Researcher: What surface of the target does this binder cover?

Modeller: The target is a DUF6950 domain-containing protein from Methylocystaceae. The 67-residue minibinder covers an exposed strand edge, the hydrophobic patch beside it, nearby loops and part of a helical region. Its first strand pairs with the target's strand through backbone hydrogen bonds, and its first helix lies across the patch. All structures and binding outcomes here are computed predictions, not measurements.

Researcher: The target sequence is MPMPITEERLDEYLDEVSEDVRFWQDSHCLLFLARWVAVVRPDFALEPLLGRVSGPVSAYRFLQREGGVDAYVSSEAARAGLALTTAAAARLGAIGLVRVPRAKGGDLTFGCIRTASRWSIRTREGLVELDASRIRVQPHLVWDV

The starting binder sequence is GSVIVRLRLPYEIDGEKVLVIVDVRIPTDGKTPEEIDQGIADILLAVPAIRAAIRPLVREYVRRKRQ

Backbone model:
């Protein structure tokens, strides 16, 4: 049974993540999203993911074998019973994936979590917060938790 | 008009934890949606460089605090 999502619980999670430098060194956007899901859903098994991703190289290889981050996260979200939604309809605490185009070609995908008025986006060395109502860069995959 | 991109940049120097908040204002007047999107993307991709540029100021702050 999922626990109620409140602004206070989400803010506590994001503050803890923001202050833990070690979380930023080798962690992956999968852990950013998965740890939040585990806070909300006590029956969500985080341990299998922890054993598979121990650094950026192992995470990259793992995701390539799974068909990419979009496919892997979609499969895991479905198994956890998370409801697929859209960026516009996302509720507080929704998780998502957002593509950021690079000038030299290719996209980078970041994990993000919906706050009351923003998307909190996990980058390698910090969180970036964008006003959800005022940005053109929208998550392309979103799940309510 | 403008878009605000807020960065939360954690540091740990000599056992001291410091969180720096940076608001980057991107002016939107006279810009296409594509130019605004590129500006946001540039900031997201530049977080490591921005964090590195600020680190000496944080180091100085920590050093003075411990005087």
């Amino acid at each position: 049974m999922p626990m109620p999502i409140t602004e206070e619980r989400l803010d506590e999670y994001l503050d803890e993540v923001s202050e833990d430098v070690r979380f930023w060194q080798d962690s992956h956007c999968l852990l950013f999203l998965a740890r939040w899901v585990a806070v909300v859903r006590p029956d969500f098994a985080l341990e299998p993911l922890l054993g598979r991703v121990s650094g950026p190289v192992s995470a990259y290889r793992f995701l390539q074998r799974e068909g990419g981050v979009d496919a892997y996260v979609s499969s895991e979200a479905a198994r956890a019973g998370l409801a697929l939604t859209t960026a516009a309809a996302a509720r507080l605490g929704a998780i998502g994936l957002v593509r950021v185009p690079r000038a030299k070609g290719g996209d980078l995908t970041f994990g993000c979590i919906r706050t009351a008025s923003r998307w909190s986006i996990r980058t390698r060395e910090g969180l970036v917060e964008l006003d959800a109502s005022r940005i053109r860069v929208q998550p392309h995959l979103v799940w309510d938790v | 008009g403008s878009v605000i991109v807020r960065l939360r940049l954690p540091y740990e120097i000599d056992g001291e934890k410091v969180l720096v908040i940076v608001d980057v204002r991107i002016p939107t007047d006279g810009k296409t949606p594509e130019e605004i999107d590129q500006g946001i993307a540039d900031i997201l991709l530049a977080v490591p460089a921005i964090r590195a540029a600020i680190r000496p100021l944080v180091r100085e702050y920590v050093r003075r605090k411990r005087q």

Taking that as the parent sequence, does R6I, in the binder's first strand, raise, lower or preserve binding?

Modeller: It preserves predicted binding. R6 sits near the like charge of target R118, and isoleucine replaces that pairing with a packing contact while keeping the backbone hydrogen bond to target E129. Removing the charge brings no evident benefit, so R6 stays.

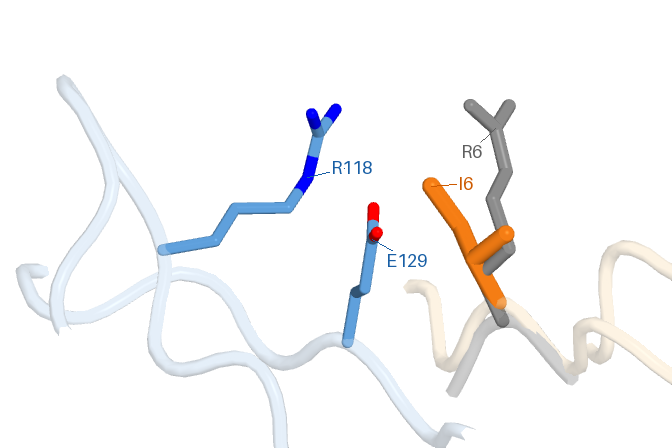
R6I beside target R118 and E129, with the old side chain gray, the new one orange and target residues blue. Throughout, dashed lines are the polar contacts of just the one model drawn; a bond that most other predictions lack is treated as absent in the text.

Researcher: I'm curious whether A41G, in the first helix, leaves the target bound more firmly.

Modeller: No, about as firmly in the prediction. Alanine and glycine both only graze target V100 and P101. Contacts shift around binder D37 and L44, but the methyl group appears to matter little. The parent sequence stands.

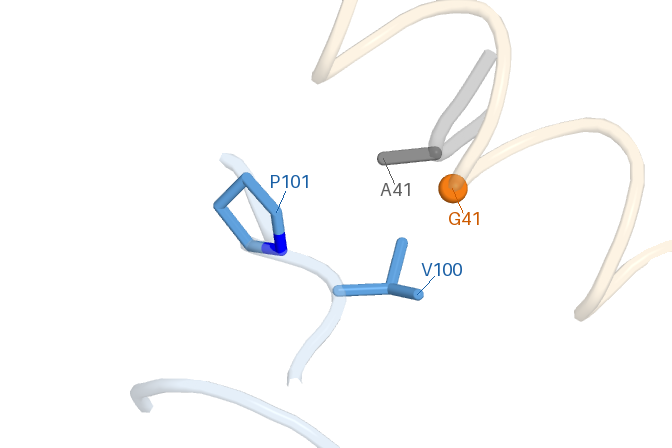
A41G beside target V100 and P101.

Researcher: Does the L9Y candidate, altered in the first strand, retain less affinity than the parent sequence?

Modeller: Yes, it is predicted to retain far less. L9 makes only glancing contact with target E125 and G126. With tyrosine, the binder cannot be placed reliably, so there are no new contacts to interpret. The ring may be too bulky for the site, and L9 stays.

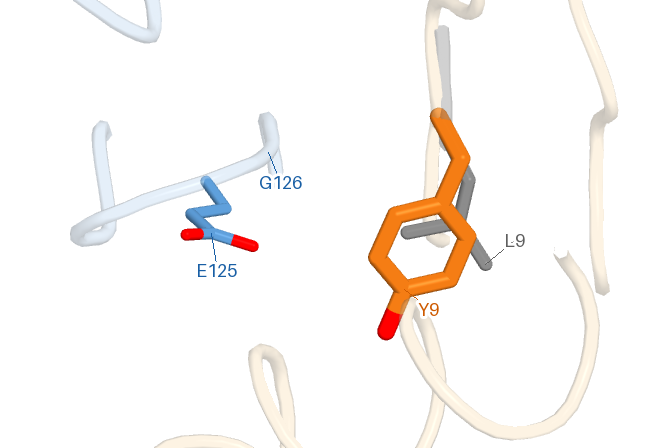
L9Y with target E125 and G126.

Researcher: Is binding lower or higher after P48R, in the first helix?

Modeller: Neither; computed binding is essentially the same. Proline rests against target E125, and arginine keeps that contact and adds a salt bridge. Binder R8 also gains a bridge to target E129. Such pairs may barely repay the cost of shedding water. The substitution is not carried forward.

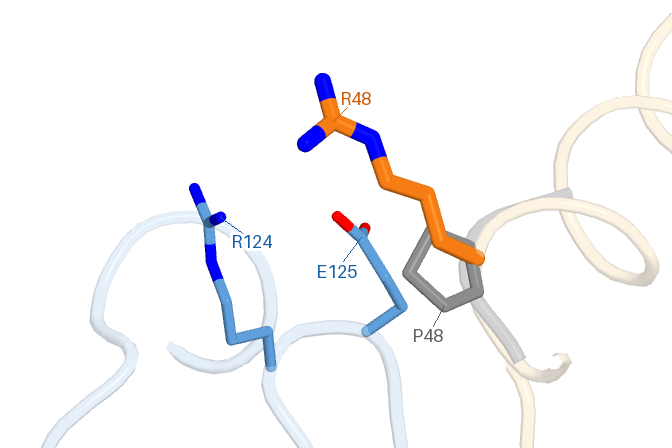
P48R near target R124 and E125.

Researcher: Does L45N, in the same helix, improve binding?

Modeller: Yes, predicted binding improves. Leucine lies against target R102 and L108, whereas asparagine hydrogen-bonds to the backbone of target P101. Although binder L44 loses contact with target I121, a short polar side chain seems better suited to this spot, where target backbone is available for bonding. This candidate becomes the parent sequence.

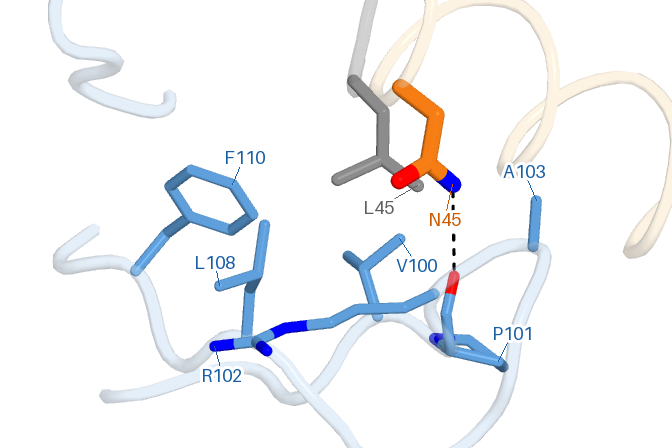
L45N among target P101, R102, L108 and their neighbours.

Researcher: Does E34W, near the start of that helix, raise, lower or preserve binding?

Modeller: It lowers modelled binding. E34 forms a salt bridge with target R136, while tryptophan finds no lasting partner. Binder V3 gains contact with target I135, but that apparently fails to make up for the lost charge pair. E34 stays.

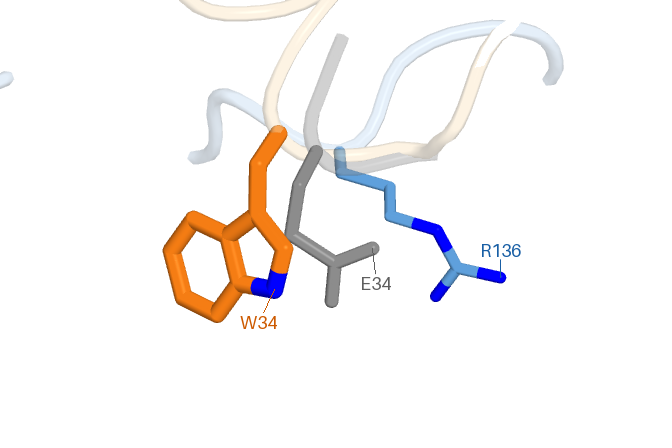
E34W beside target R136.

Researcher: Does I40A, also in the first helix, leave the target bound more firmly than the parent sequence does?

Modeller: Yes, far more firmly in the prediction. Isoleucine contacts target L130 and I135, and alanine still reaches I135. Binder V3 now meets target R134 and I135, and binder D37 gains a salt bridge to target R136 while losing contact with V137. The smaller side chain probably lets the binder settle against this loop. I40A joins L45N in the parent sequence.

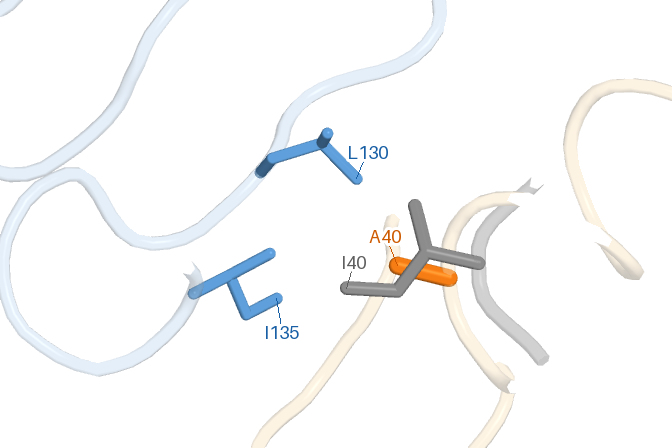
I40A beside target L130 and I135.

Researcher: Does the V47F candidate, altered further along the helix, retain less affinity?

Modeller: Yes, its expected affinity is much lower. Valine touches target E125, while phenylalanine spreads across target T123, E125, G126 and V128. The added contacts do not explain the loss, though the ring may crowd the place where the strands pair. V47 stays.

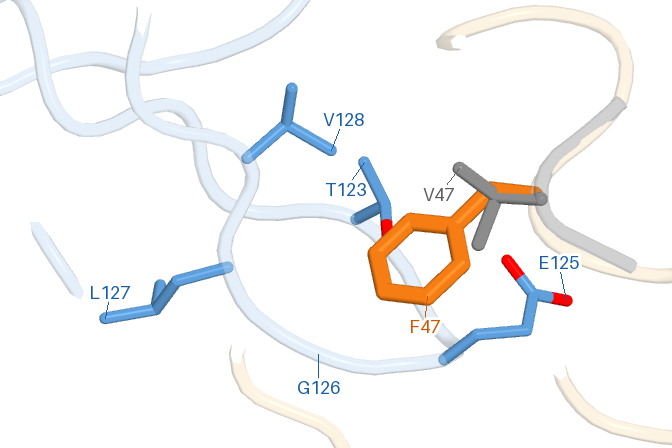
V47F among target T123, E125, G126 and V128.

Researcher: Is binding lower or higher after L9R, in the first strand?

Modeller: Much lower, as modelled. Arginine hydrogen-bonds to the backbone of target E125, a residue that leucine only brushes. However, binder L7 loses its packing against target V128, and binder R8 its packing against target L127 and E129. The new bond seems to come at the expense of fit along the strand, so L9 stays.

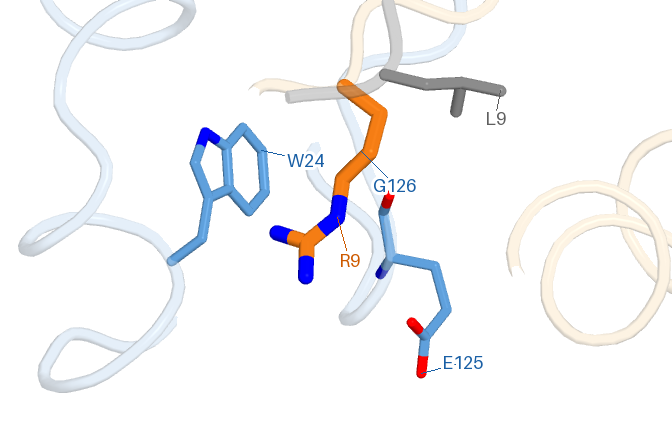
L9R near target W24, E125 and G126.

Researcher: Does R51Y, in the first helix, improve binding?

Modeller: Yes, the prediction improves. Arginine lies against target E125 and hydrogen-bonds to its backbone, while tyrosine keeps only the packing. A more rigid ring might cover the loop at less cost in lost motion, but the contacts alone do not account for the gain. R51Y enters the parent sequence.

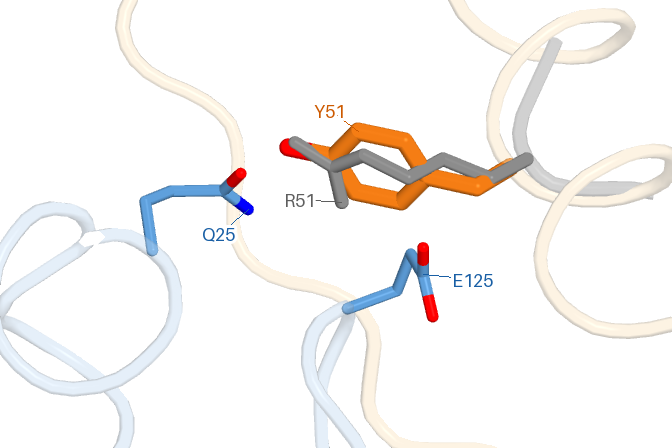
R51Y near target Q25 and E125.

Researcher: Does A40L, in the same helix, raise, lower or preserve binding?

Modeller: It lowers predicted binding sharply. In this parent sequence, alanine touches target L130 and I135, and leucine keeps only I135. Binder D37 loses its salt bridge, hydrogen bond and packing with target R136, although binder N45 gains contacts with target R102 and A103. Like isoleucine, leucine probably props the helix away from the loop. A40 stays.

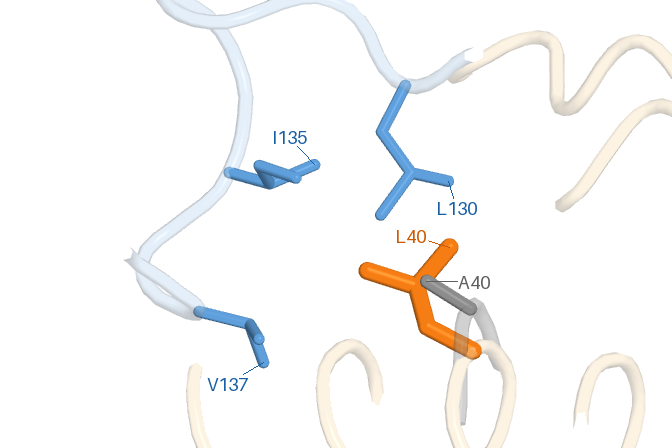
A40L among target L130, I135 and V137.

Researcher: I'm curious whether R8K, in the first strand, leaves the target bound more firmly.

Modeller: No, just as firmly by prediction. Arginine forms salt bridges with target D15 and E129. Lysine loses the D15 bridge and leans on target S18, but keeps the E129 bridge and the backbone hydrogen bond to target L127. Either positive side chain seems adequate, and R8 stays.

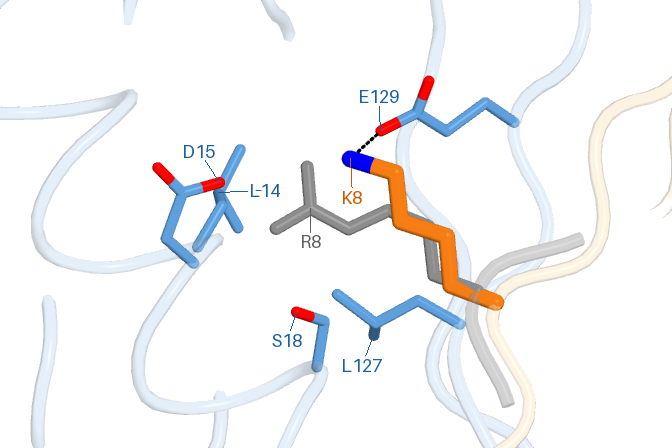
R8K among target D15, S18, L127 and E129.

Researcher: Does the L9K candidate, altered at the next position, retain less affinity?

Modeller: Yes, far less computed affinity. Leucine now rests on target E125. Lysine does too, and adds a hydrogen bond to its backbone, but binder V47 and P48 lose contact with that residue and binder R8 loses its packing against target L127. Tyrosine, arginine and lysine are all longer and more polar than leucine, which suggests a need for a compact hydrophobic side chain. L9 stays.

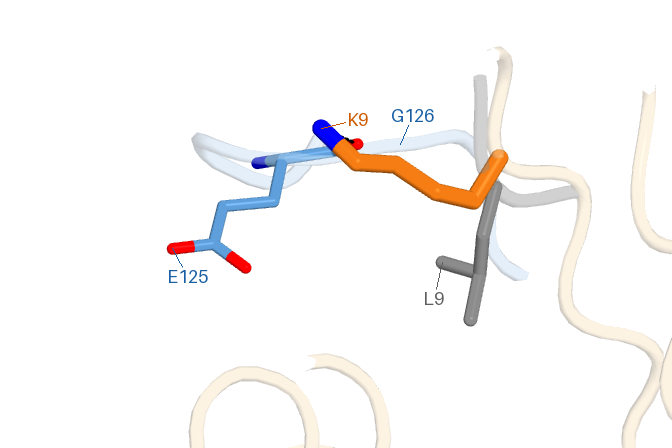
L9K beside target E125 and G126.

Researcher: Is binding lower or higher after T28Q, in a binder loop?

Modeller: Neither; the prediction is essentially unchanged. Threonine scarcely reaches target R134, and the longer glutamine hydrogen-bonds to it. A bond between flexible loop residues may offer little over bonds to water. The parent sequence keeps T28.

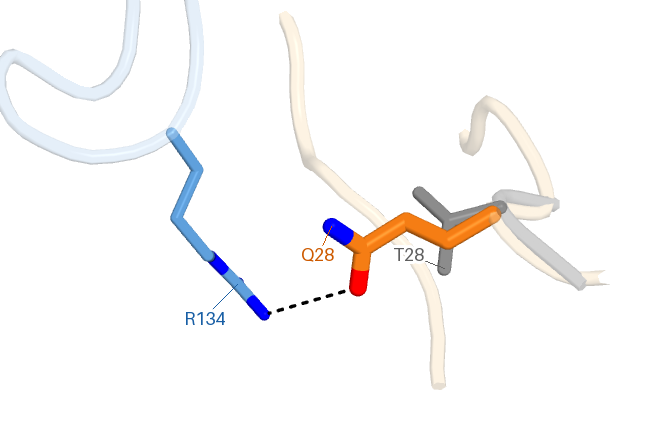
T28Q beside target R134.

Researcher: Does I4D, in the first strand, improve binding?

Modeller: No, it is predicted to be roughly neutral. Isoleucine only skims target R118, E129 and D131. Aspartate remains at the margin and forms no salt bridge with R118, so the opposite charge appears to go unused. I4 stays.

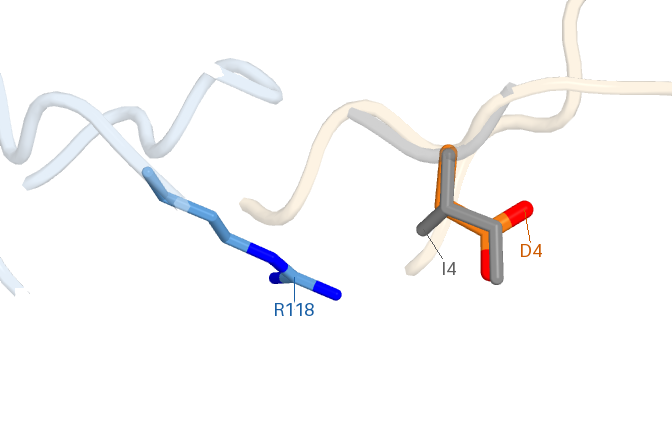
I4D near target R118.

Researcher: Does R6Y, on the same strand, raise, lower or preserve binding?

Modeller: It preserves modelled binding. Tyrosine removes the like charge near target R118, hydrogen-bonds to that residue and lies against both it and target E129. Meanwhile, binder R8 loses its packing against target L127. Arginine, isoleucine and tyrosine all keep the backbone bond to E129, which may matter more than the side chain. R6 stays.

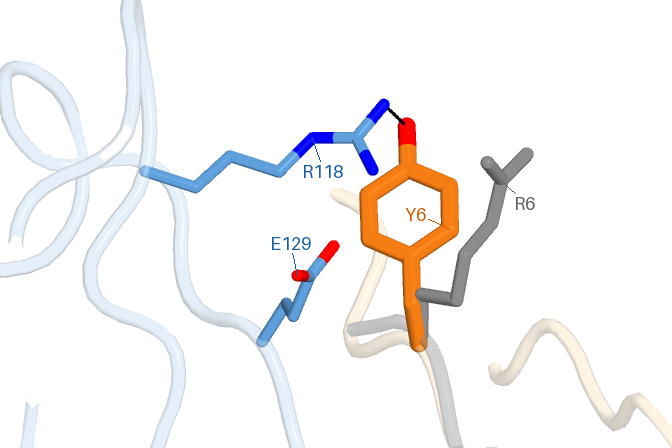
R6Y beside target R118 and E129.

Researcher: Does Y51H, in the first helix, leave the target bound more firmly than the parent sequence does?

Modeller: No, it is expected to hold just as firmly. Histidine rests against target E125 as tyrosine does, suggesting that either flat ring can cover this part of the loop. Y51 stays.

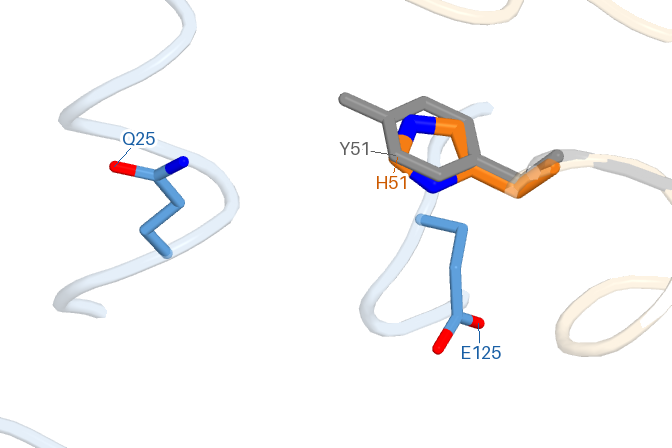
Y51H near target Q25 and E125.

Researcher: Does the K17P candidate, altered in the second strand, retain less affinity?

Modeller: No, it retains about the same predicted affinity. Lysine hardly meets target E19, and proline makes no consistent target contact, so there seems little to lose. Proline can disrupt a strand, but no penalty is evident here. The parent sequence keeps K17.

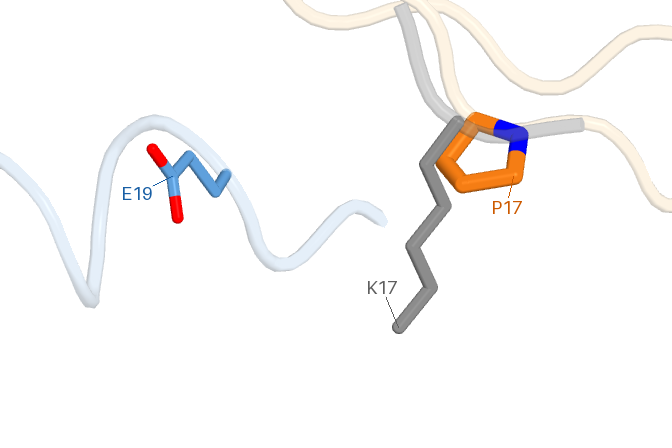
K17P near target E19.

Researcher: Is binding lower or higher after V5I, in the first strand?

Modeller: Neither; computed binding is much the same. Both side chains are branched, hydrophobic and well suited to a strand, and both sit against target L130. The extra carbon appears to be tolerated without benefit, so V5 stays.

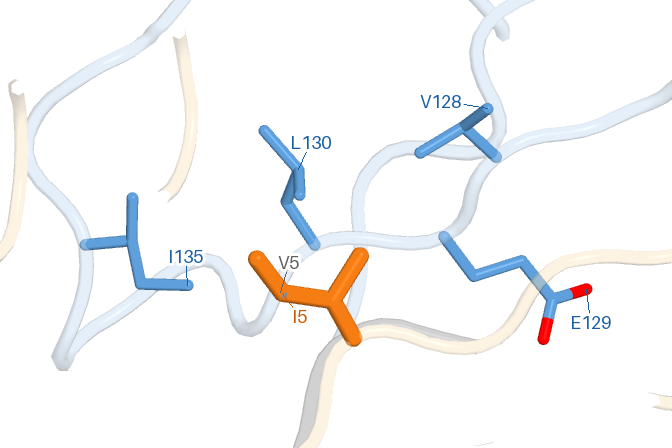
V5I among target V128, E129, L130 and I135.

Researcher: Which candidate ranks best overall?

Modeller: The one carrying I40A, L45N and R51Y. It is predicted to bind far better than the starting sequence, and its interface is modelled with confidence.

Its sequence is GSVIVRLRLPYEIDGEKVLVIVDVRIPTDGKTPEEIDQGAADILNAVPAIYAAIRPLVREYVRRKRQ

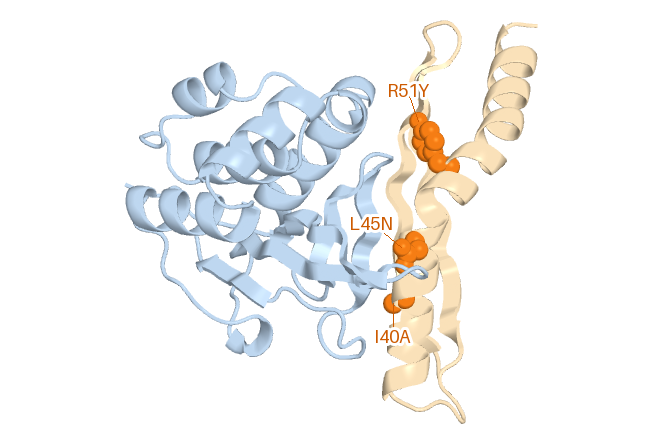
The whole final complex, with the target pale blue, the binder pale orange and side chains that differ from the start as orange spheres.

Researcher: What does this target want from a binder?

Modeller: The predictions favor a paired strand with a closely fitting helix beside it. Binder positions 6 and 8 make backbone hydrogen bonds to target E129 and L127. Position 6 accepts varied side chains, and position 8 takes arginine or lysine. Binder V5 and L44 cover hydrophobic target residues including V100, V128 and L130, and binder P10 meets target V21 and W24, though no candidate tests positions 10 or 44.

Along the helix, the predictions favor a small residue at 40, with acidic side chains at 34 and 37 facing target R136. The role of 37 is inferred from contacts alone. They also favor asparagine at 45, reaching the backbone of target P101, and a tyrosine or histidine ring at 51 against target E125.

They disfavor extra bulk at 40 or 47, tryptophan in place of the acid at 34, and longer, more polar replacements for leucine at 9. Added polar contacts at 6, 28 or 48 bring no clear predicted gain. Around target E125 and G126, the favored choice is to keep modest hydrophobic side chains on the binder, leucine at 9 and valine at 47.